# Shaping an antibody against an IS110 family transposase

The starting design is an antibody Fv modelled against an IS110 family transposase from Deinococcus, possibly just one domain of it.

Target: MLTLGIDIGKRELYVCLQESLEGNRRIVAQRGPISNNAAGLRKLTDWVGKFTGHQPVQVVMEATNVYWENAAWHFHQLNWSVSVVNPAQVKYFARSVLRRGKTDAMDAEIIASFGSVMALRGCLKRLG

Starting design: VH: EVQLVESGGGLVQPGGSLRLSCAASGFTSSNGGMHWVRQAPGKGLEWVASIITGYGSTSYADSVKGRFTISADTSKNTAYLQMNSLRAEDTAVYYCARSAFVIVGGEVHVVTFAYWGQGTLVTVSS VL: DIQMTQSPSSLSASVGDRVTITCRASQSVFSPFAWYQQKPGKAPKLLIYSEFLLLSGVPSRFSGSRSGTDFTLTISSLQPEDFATYYCQQQYSGIATFGQGTKVEIK

Structure prediction before any mutation:
Amino acid sequence: MLTLGIDIGKRELYVCLQESLEGNRRIVAQRGPISNNAAGLRKLTDWVGKFTGHQPVQVVMEATNVYWENAAWHFHQLNWSVSVVNPAQVKYFARSVLRRGKTDAMDAEIIASFGSVMALRGCLKRLG
Amino acid sequence: EVQLVESGGGLVQPGGSLRLSCAASGFTSSNGGMHWVRQAPGKGLEWVASIITGYGSTSYADSVKGRFTISADTSKNTAYLQMNSLRAEDTAVYYCARSAFVIVGGEVHVVTFAYWGQGTLVTVSS
Amino acid sequence: DIQMTQSPSSLSASVGDRVTITCRASQSVFSPFAWYQQKPGKAPKLLIYSEFLLLSGVPSRFSGSRSGTDFTLTISSLQPEDFATYYCQQQYSGIATFGQGTKVEIK
């Protein structure tokens, strides 16, 4: 399973692509800064494609402000799964793994790790 | 309260032009999908054009490509449909619609036509 | 582009009947799928999004399902206010496609 964690800023985004296999997670690649606009999102898609080929990627972002919406539209139009998560839950998760320091690259990594954990446990579920 | 109000419909001759407007109110997001969907008298729904405001993506039905242009003015919360080279088969009620995001268990669902206006009639006739 | 073939084009039913409407997509894709209700002289309104999720306020007698390229709207016990025309709709790669509509009339 491949998860793309995105740290979404007003103007820039940082990303971490992670693979989860048999309960093990590893960082496949990281990148940033990337512009938070259509051109930057196209570059991001092309970059992810270098690692994924035809495999589906789960996109995970924090639901902070409206800055995630451009990315949500972009990946939705590509028919990729998009999830937004509560920033407080990500912050609590970061503390539980004893993270030291805080950079945009570290935030993207934590968001990807959180998304992978939540998907494995079925906590990212559809409600009707 | 959220609202979409179409205007600019009317009678026009074949080959003529018309500009439709859709004024949106009560929405807090600038990154909305705005759409035009038409319905000819006694017929079904036909999607015409879409714009994702903020992101800037546009798309068109094959039946209107090259003749119709969708645009938006985010400062006025208004989408537009410029219709050129009109034909009799373009006669329809034109609805404005807006997308919404719905988050369920963390998953983002796009509802393409979550909100609809009342419609405005366009008649293309000699 | 995806073509949507909706059936039947019309049906007559009595209050209390179970009603089933089917929409067939020309391709098997995982993308947004929705059902709309339209009454004469009114704009359509959304009933179901993402194949089976009911919009808040829509009665639970409405349900949606999918089997391969076949999408189904079911009304478990038809009510007087359900006489309307129903449309399926799918969006893929920025292109939206509606089915032809199904008119549900009182018997």

All structures and binding outcomes here are computed predictions, not measurements. Numbering is sequential along each chain.

Heavy-chain CDR-H3 covers the target helix bearing W68, E69, A72, W73 and H76, and forms backbone hydrogen bonds with the target strand at V82 and V84. CDR-H1 and CDR-H2 meet the same helix, while the light chain touches target H76, N79 and R126. Each variant is compared with the reference, the best design so far.

## 1. Heavy-chain I52K/V108D

Problem: What follows from placing charges in CDR-H2 and CDR-H3 with I52K/V108D?

Solution: Predicted binding is far weaker, so the reference stays. Heavy-chain I52 normally rests on target W73, and heavy-chain V108 against target W68 and the strand. Burying charges there is probably costly, but the variant has no reliable pose, and neither substitution can be blamed alone.

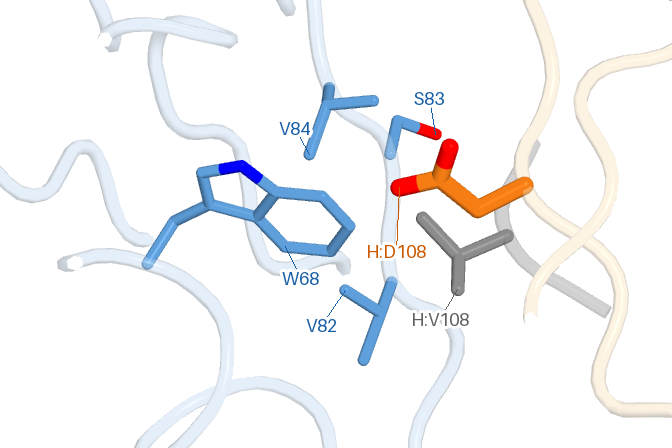
Heavy-chain V108D is laid onto the earlier pose, with the old side chain gray, the new one orange, and target W68, V82, S83 and V84 blue. In every panel, a dashed line is a polar contact in that particular model; only those that persist from model to model count as bonds in the text.

## 2. Heavy-chain S29P/V108I

Problem: How does S29P/V108I, in CDR-H1 and CDR-H3, fare?

Solution: It comes out behind in the prediction and is dropped. Proline has no hydrogen-bond donor, and heavy-chain position 29 loses its bond to target E69. Heavy-chain I108 keeps most of valine's contacts but leaves target S83, while heavy-chain I103 loses target W68, possibly through crowding.

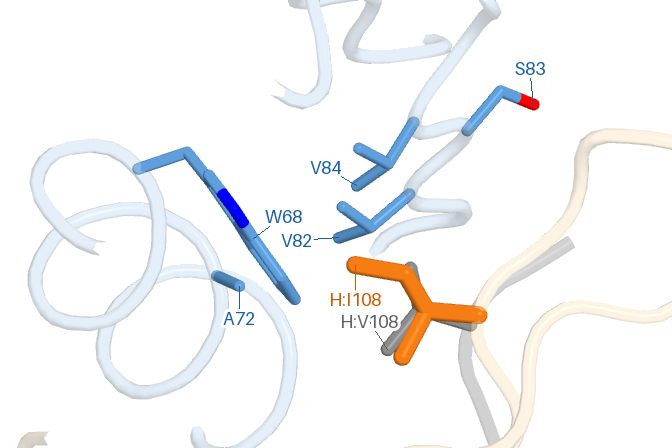
Heavy-chain V108I is shown with target W68, A72 and V82 to V84.

## 3. Heavy-chain G54L/I103V

Problem: What does G54L/I103V do in CDR-H2 and CDR-H3?

Solution: The variant is predicted to bind far worse and is discarded. Heavy-chain G54 grazes target N70 in the reference, and heavy-chain I103 lies against target W68 and V84. Leucine may not fit, or valine may fall short, but the new pose is too uncertain to tell.

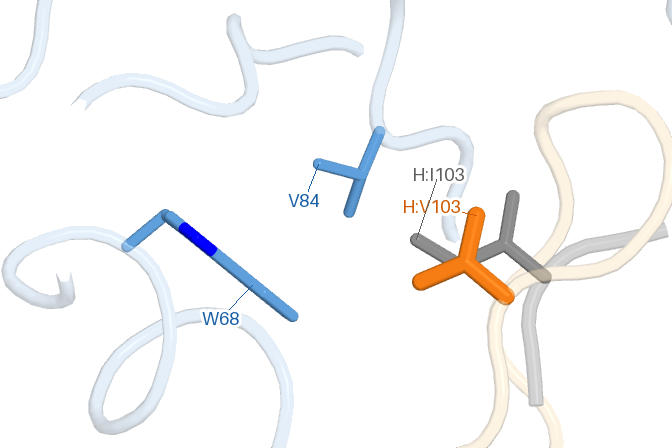
Heavy-chain I103V appears beside target W68 and V84.

## 4. Heavy-chain G105K

Problem: Does G105K, at the tip of CDR-H3, matter?

Solution: Predicted binding is about the same, and glycine stays. It only brushes target C123 and L124, and lysine finds no lasting partner. Contact between light-chain F52 and target R126 disappears without evident cost.

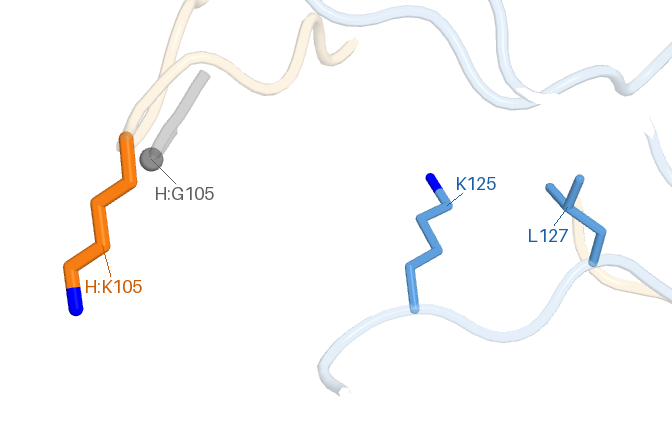
Heavy-chain G105K is drawn with target K125 and L127.

## 5. Light-chain A96Y

Problem: What happens when A96Y puts a large ring in CDR-L3?

Solution: The variant is predicted to bind more tightly and becomes the reference. Alanine makes no consistent contact, whereas tyrosine just reaches target W73 and Q77. New hydrogen bonds join light-chain F30 and Q91 to target N79 and H76, respectively, and heavy-chain E107 to target S81, although heavy-chain S29 releases target E69. Tyrosine may therefore help by resettling the surrounding loops.

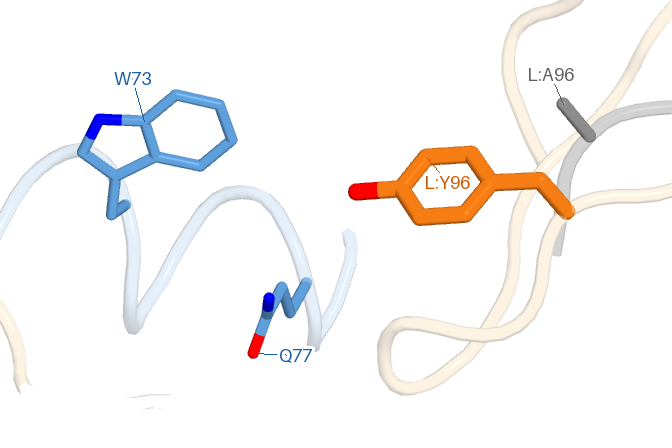
Light-chain A96Y is shown with target W73 and Q77.

## 6. Heavy-chain F101L and light-chain G94Y

Problem: How does F101L in CDR-H3 combine with G94Y in CDR-L3?

Solution: The pair comes out ahead in the prediction and is carried forward. Where glycine skims target Q77, light-chain Y94 bonds to it backbone to backbone and lies against target Q77 and L78. Heavy-chain L101 retains target W68, E69 and W73, ceding A72 to heavy-chain V108. The added light-chain surface plausibly helps, though neither substitution is tested alone.

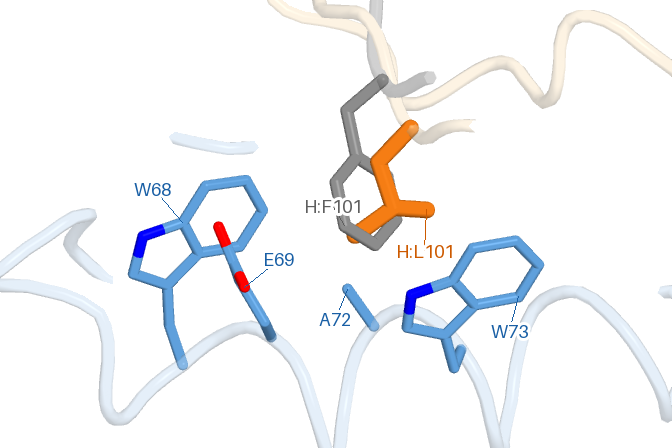
Heavy-chain F101L appears with target W68, E69, A72 and W73.

## 7. Heavy-chain A100L

Problem: What does the extra bulk of A100L do in CDR-H3?

Solution: The variant is about level by the score and is not kept. Both side chains only graze target W73, suggesting that this position offers little surface to bury.

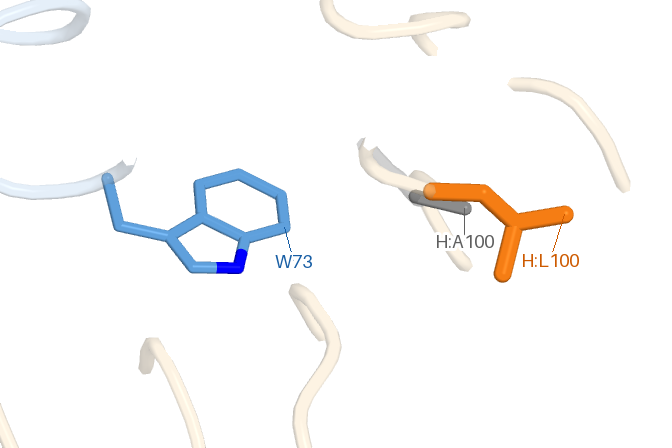
Heavy-chain A100L is drawn beside target W73.

## 8. Heavy-chain G106F

Problem: How does CDR-H3 respond to G106F?

Solution: Predicted binding hardly changes, so the reference stands. The backbone bond to target V84 survives and the ring meets target V85, but heavy-chain E107 loses its hydrogen bonds to target S81 and S83. Gains and losses may cancel.

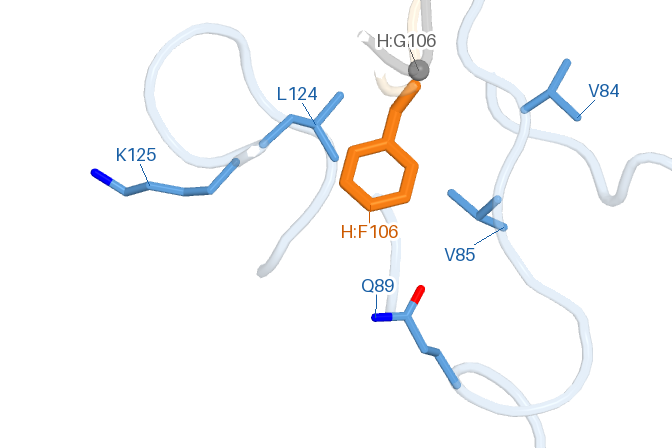
Heavy-chain G106F is shown with target V84, V85, Q89, L124 and K125.

## 9. Heavy-chain G32I/Y55L

Problem: What comes of G32I/Y55L, in CDR-H1 and CDR-H2?

Solution: Predicted binding is stronger, making this the reference. Heavy-chain L55 keeps tyrosine's contacts with target A38, N70 and H74, but trades L41 for W73, whose broad ring suits a nonpolar partner. Heavy-chain I32, like glycine, scarcely reaches target W73, though neighbouring heavy-chain N31 gains a hydrogen bond to it. Either substitution could be responsible.

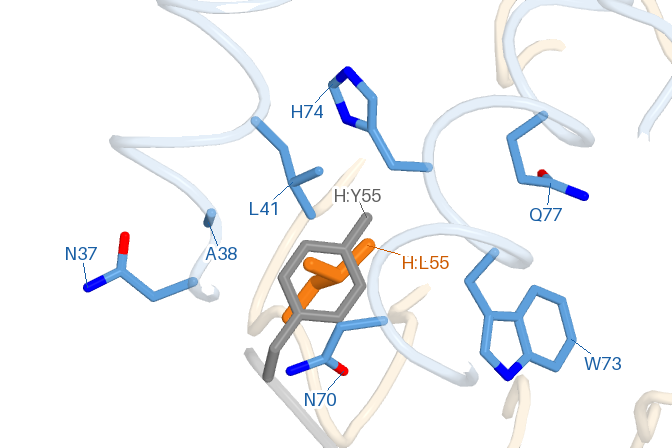
Heavy-chain Y55L appears with target A38, L41, N70, W73 and H74.

## 10. Heavy-chain L55F/G105D

Problem: Where does L55F/G105D, in CDR-H2 and CDR-H3, leave the design?

Solution: It is inferior by the score and is set aside. Heavy-chain F55 behaves like the earlier tyrosine, touching target L41 instead of W73, and heavy-chain N31 loses its new bond. Heavy-chain D105 gives up glycine's faint contact with target L124 to L127. A looser hold on target W73 is a plausible cause, but aspartate may contribute.

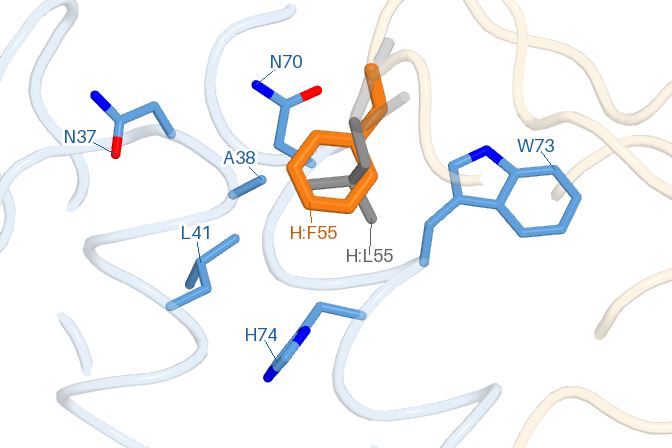
Heavy-chain L55F is drawn with target A38, L41, N70, W73 and H74.

## 11. Heavy-chain S99Q and light-chain Y96T

Problem: What results from S99Q in CDR-H3 with Y96T in CDR-L3?

Solution: The variant is predicted to bind more weakly, and neither substitution is kept. Heavy-chain Q99 presses on target W73, which serine hardly reaches. However, light-chain T96 lacks the hydrogen bond that tyrosine now makes to target Q77, presumably being too short, and light-chain Q91 also loses its hold on that residue.

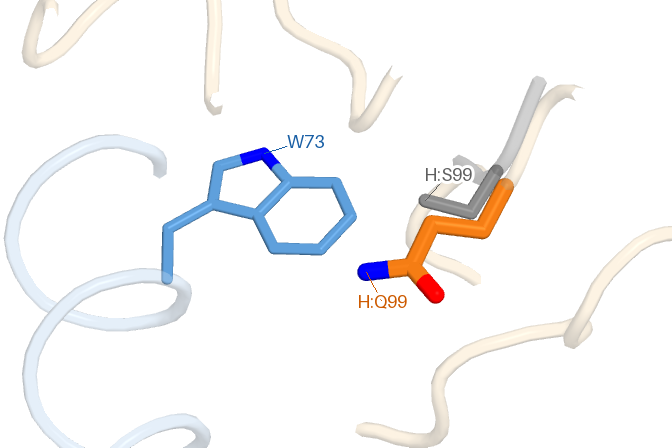
Heavy-chain S99Q is shown beside target W73.

## 12. Heavy-chain A100Y/E107W

Problem: What do the aromatic substitutions A100Y/E107W do in CDR-H3?

Solution: The prediction is essentially a tie, leaving the reference in place. Heavy-chain Y100 remains at the fringe of target W73. Heavy-chain W107 replaces glancing contacts with packing across target Q58, S81 to S83, G122 and R126. The contacts do not explain why this brings no gain.

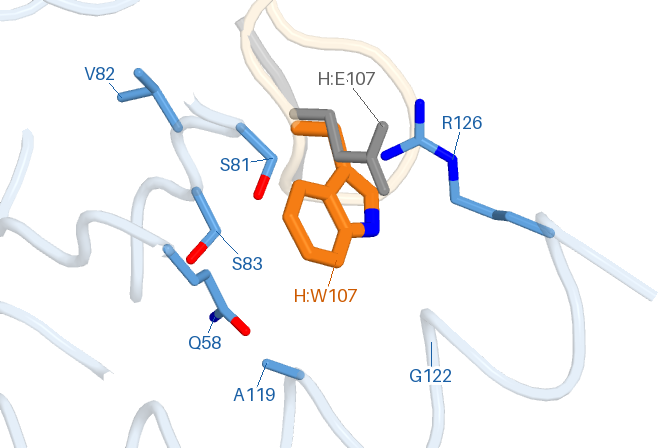
Heavy-chain E107W appears with target Q58, S81 to S83, G122 and R126.

## 13. Heavy-chain S99N

Problem: How does S99N alone, at the base of CDR-H3, compare?

Solution: It falls behind in the prediction, so serine stays. Asparagine adds contact with target W73, but light-chain Y96 loses its hydrogen bond to target Q77. Both amides tried here accompany losses at target Q77, suggesting that added bulk disturbs the nearby light chain.

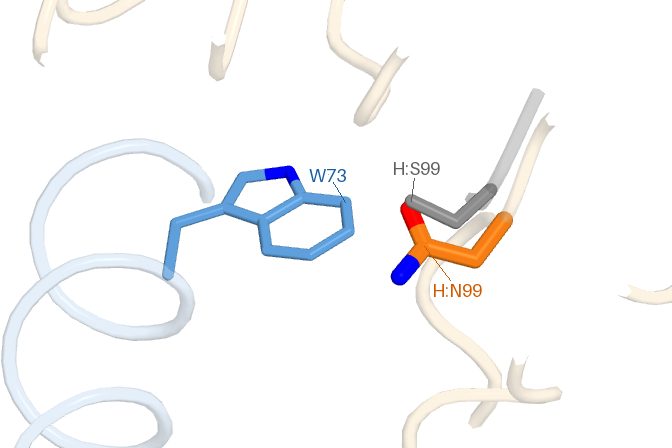
Heavy-chain S99N is drawn with target W73.

## 14. Light-chain F30P/Y92L

Problem: What is the effect of F30P/Y92L, in CDR-L1 and CDR-L3?

Solution: Predicted binding is much the same, and the reference is retained. Light-chain L92 rests on target N79 as tyrosine does, while light-chain P30 largely withdraws from it. Neither aromatic ring seems essential beside this polar loop residue.

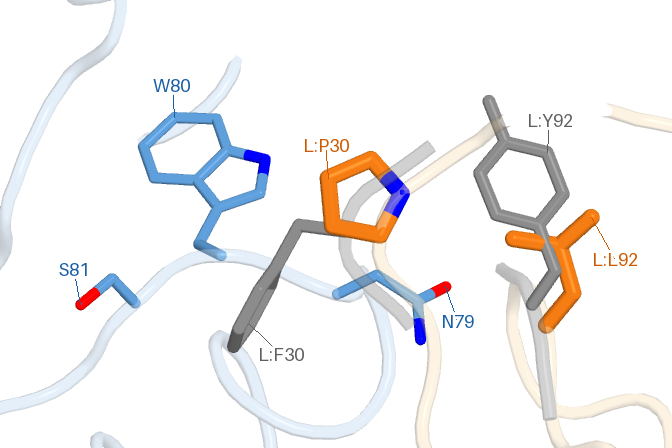
Light-chain F30P/Y92L is shown with target N79, W80 and S81.

## 15. Heavy-chain V108Q and light-chain Q91D

Problem: How does V108Q in CDR-H3 fare with Q91D in CDR-L3?

Solution: The pair is far inferior by the score and is dropped. In the reference, heavy-chain V108 nestles against target A72 and V82, and light-chain Q91 hydrogen-bonds to target N79 and the Q77 backbone. Glutamine may be too polar for the first site, and aspartate cannot replace an amide donor at the second. Without a dependable pose, both reasons remain inferences.

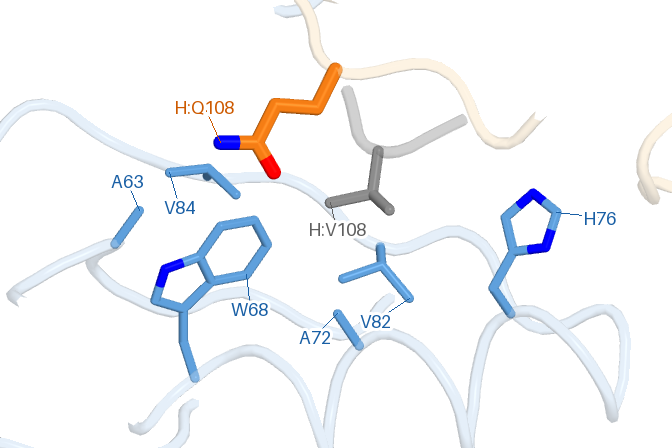
Heavy-chain V108Q is laid onto the earlier pose beside target W68, A72, H76, V82 and V84.

## 16. Heavy-chain L101V/G105D

Problem: What does L101V/G105D change in CDR-H3?

Solution: It is predicted to bind worse and is not adopted. The shorter heavy-chain V101 keeps target W68 and W73 but loses E69 and A72, and heavy-chain N31 loses a hydrogen bond to target W73. Heavy-chain D105 merely brushes target K125. Lost packing may explain the decline, although both variants carrying G105D fall behind.

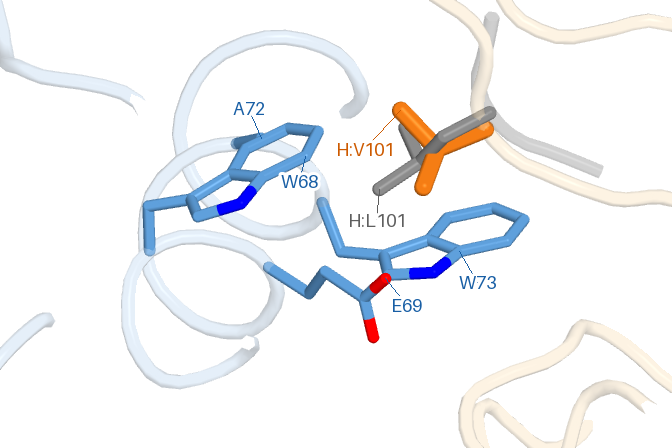
Heavy-chain L101V appears with target W68, E69, A72 and W73.

## The final design

Variant 9 is the overall best and is predicted to bind far better than the start, with a confidently modelled interface. It carries heavy-chain G32I/Y55L/F101L and light-chain G94Y/A96Y.

Final design: VH: EVQLVESGGGLVQPGGSLRLSCAASGFTSSNIGMHWVRQAPGKGLEWVASIITGLGSTSYADSVKGRFTISADTSKNTAYLQMNSLRAEDTAVYYCARSALVIVGGEVHVVTFAYWGQGTLVTVSS VL: DIQMTQSPSSLSASVGDRVTITCRASQSVFSPFAWYQQKPGKAPKLLIYSEFLLLSGVPSRFSGSRSGTDFTLTISSLQPEDFATYYCQQQYSYIYTFGQGTKVEIK

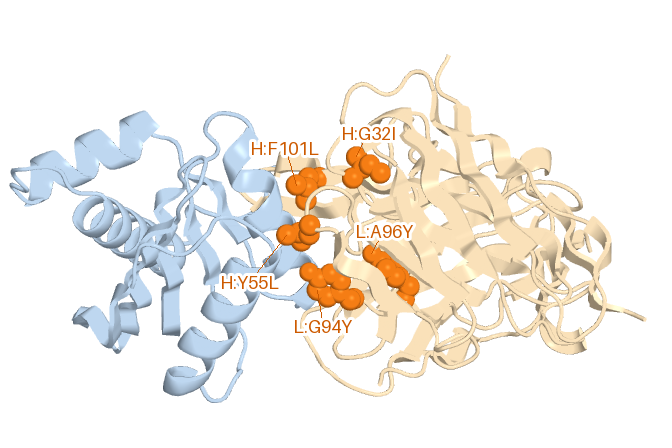
The final complex shows the target in pale blue, the binder in pale orange, and side chains that differ from the start as orange spheres.

## What this target wants from a binder

The predictions favor nonpolar side chains around target W68, A72, W73 and the adjoining strand, supplied by heavy-chain I52, L55, L101, I103, V108 and V110. Heavy-chain G106 and V108 pair with that strand through their backbones, while heavy-chain N31 hydrogen-bonds to target N70 and W73.

Around target Q77 to N79, they favor hydrogen-bonding partners: the amide of light-chain Q91, the backbones of light-chain S93 and Y94, and tyrosine at light-chain 96, the only substitution to improve predicted binding on its own.

They also favor keeping heavy-chain position 99 small, and show no gain from bulk at heavy-chain 100 or 105 to 107. The likely things to avoid are charged or polar residues at heavy-chain 52 and 108, shorter side chains at heavy-chain 101 and 103, bulk at heavy-chain 54, and aspartate at heavy-chain 105 or light-chain 91, though each of these warnings rests on paired substitutions.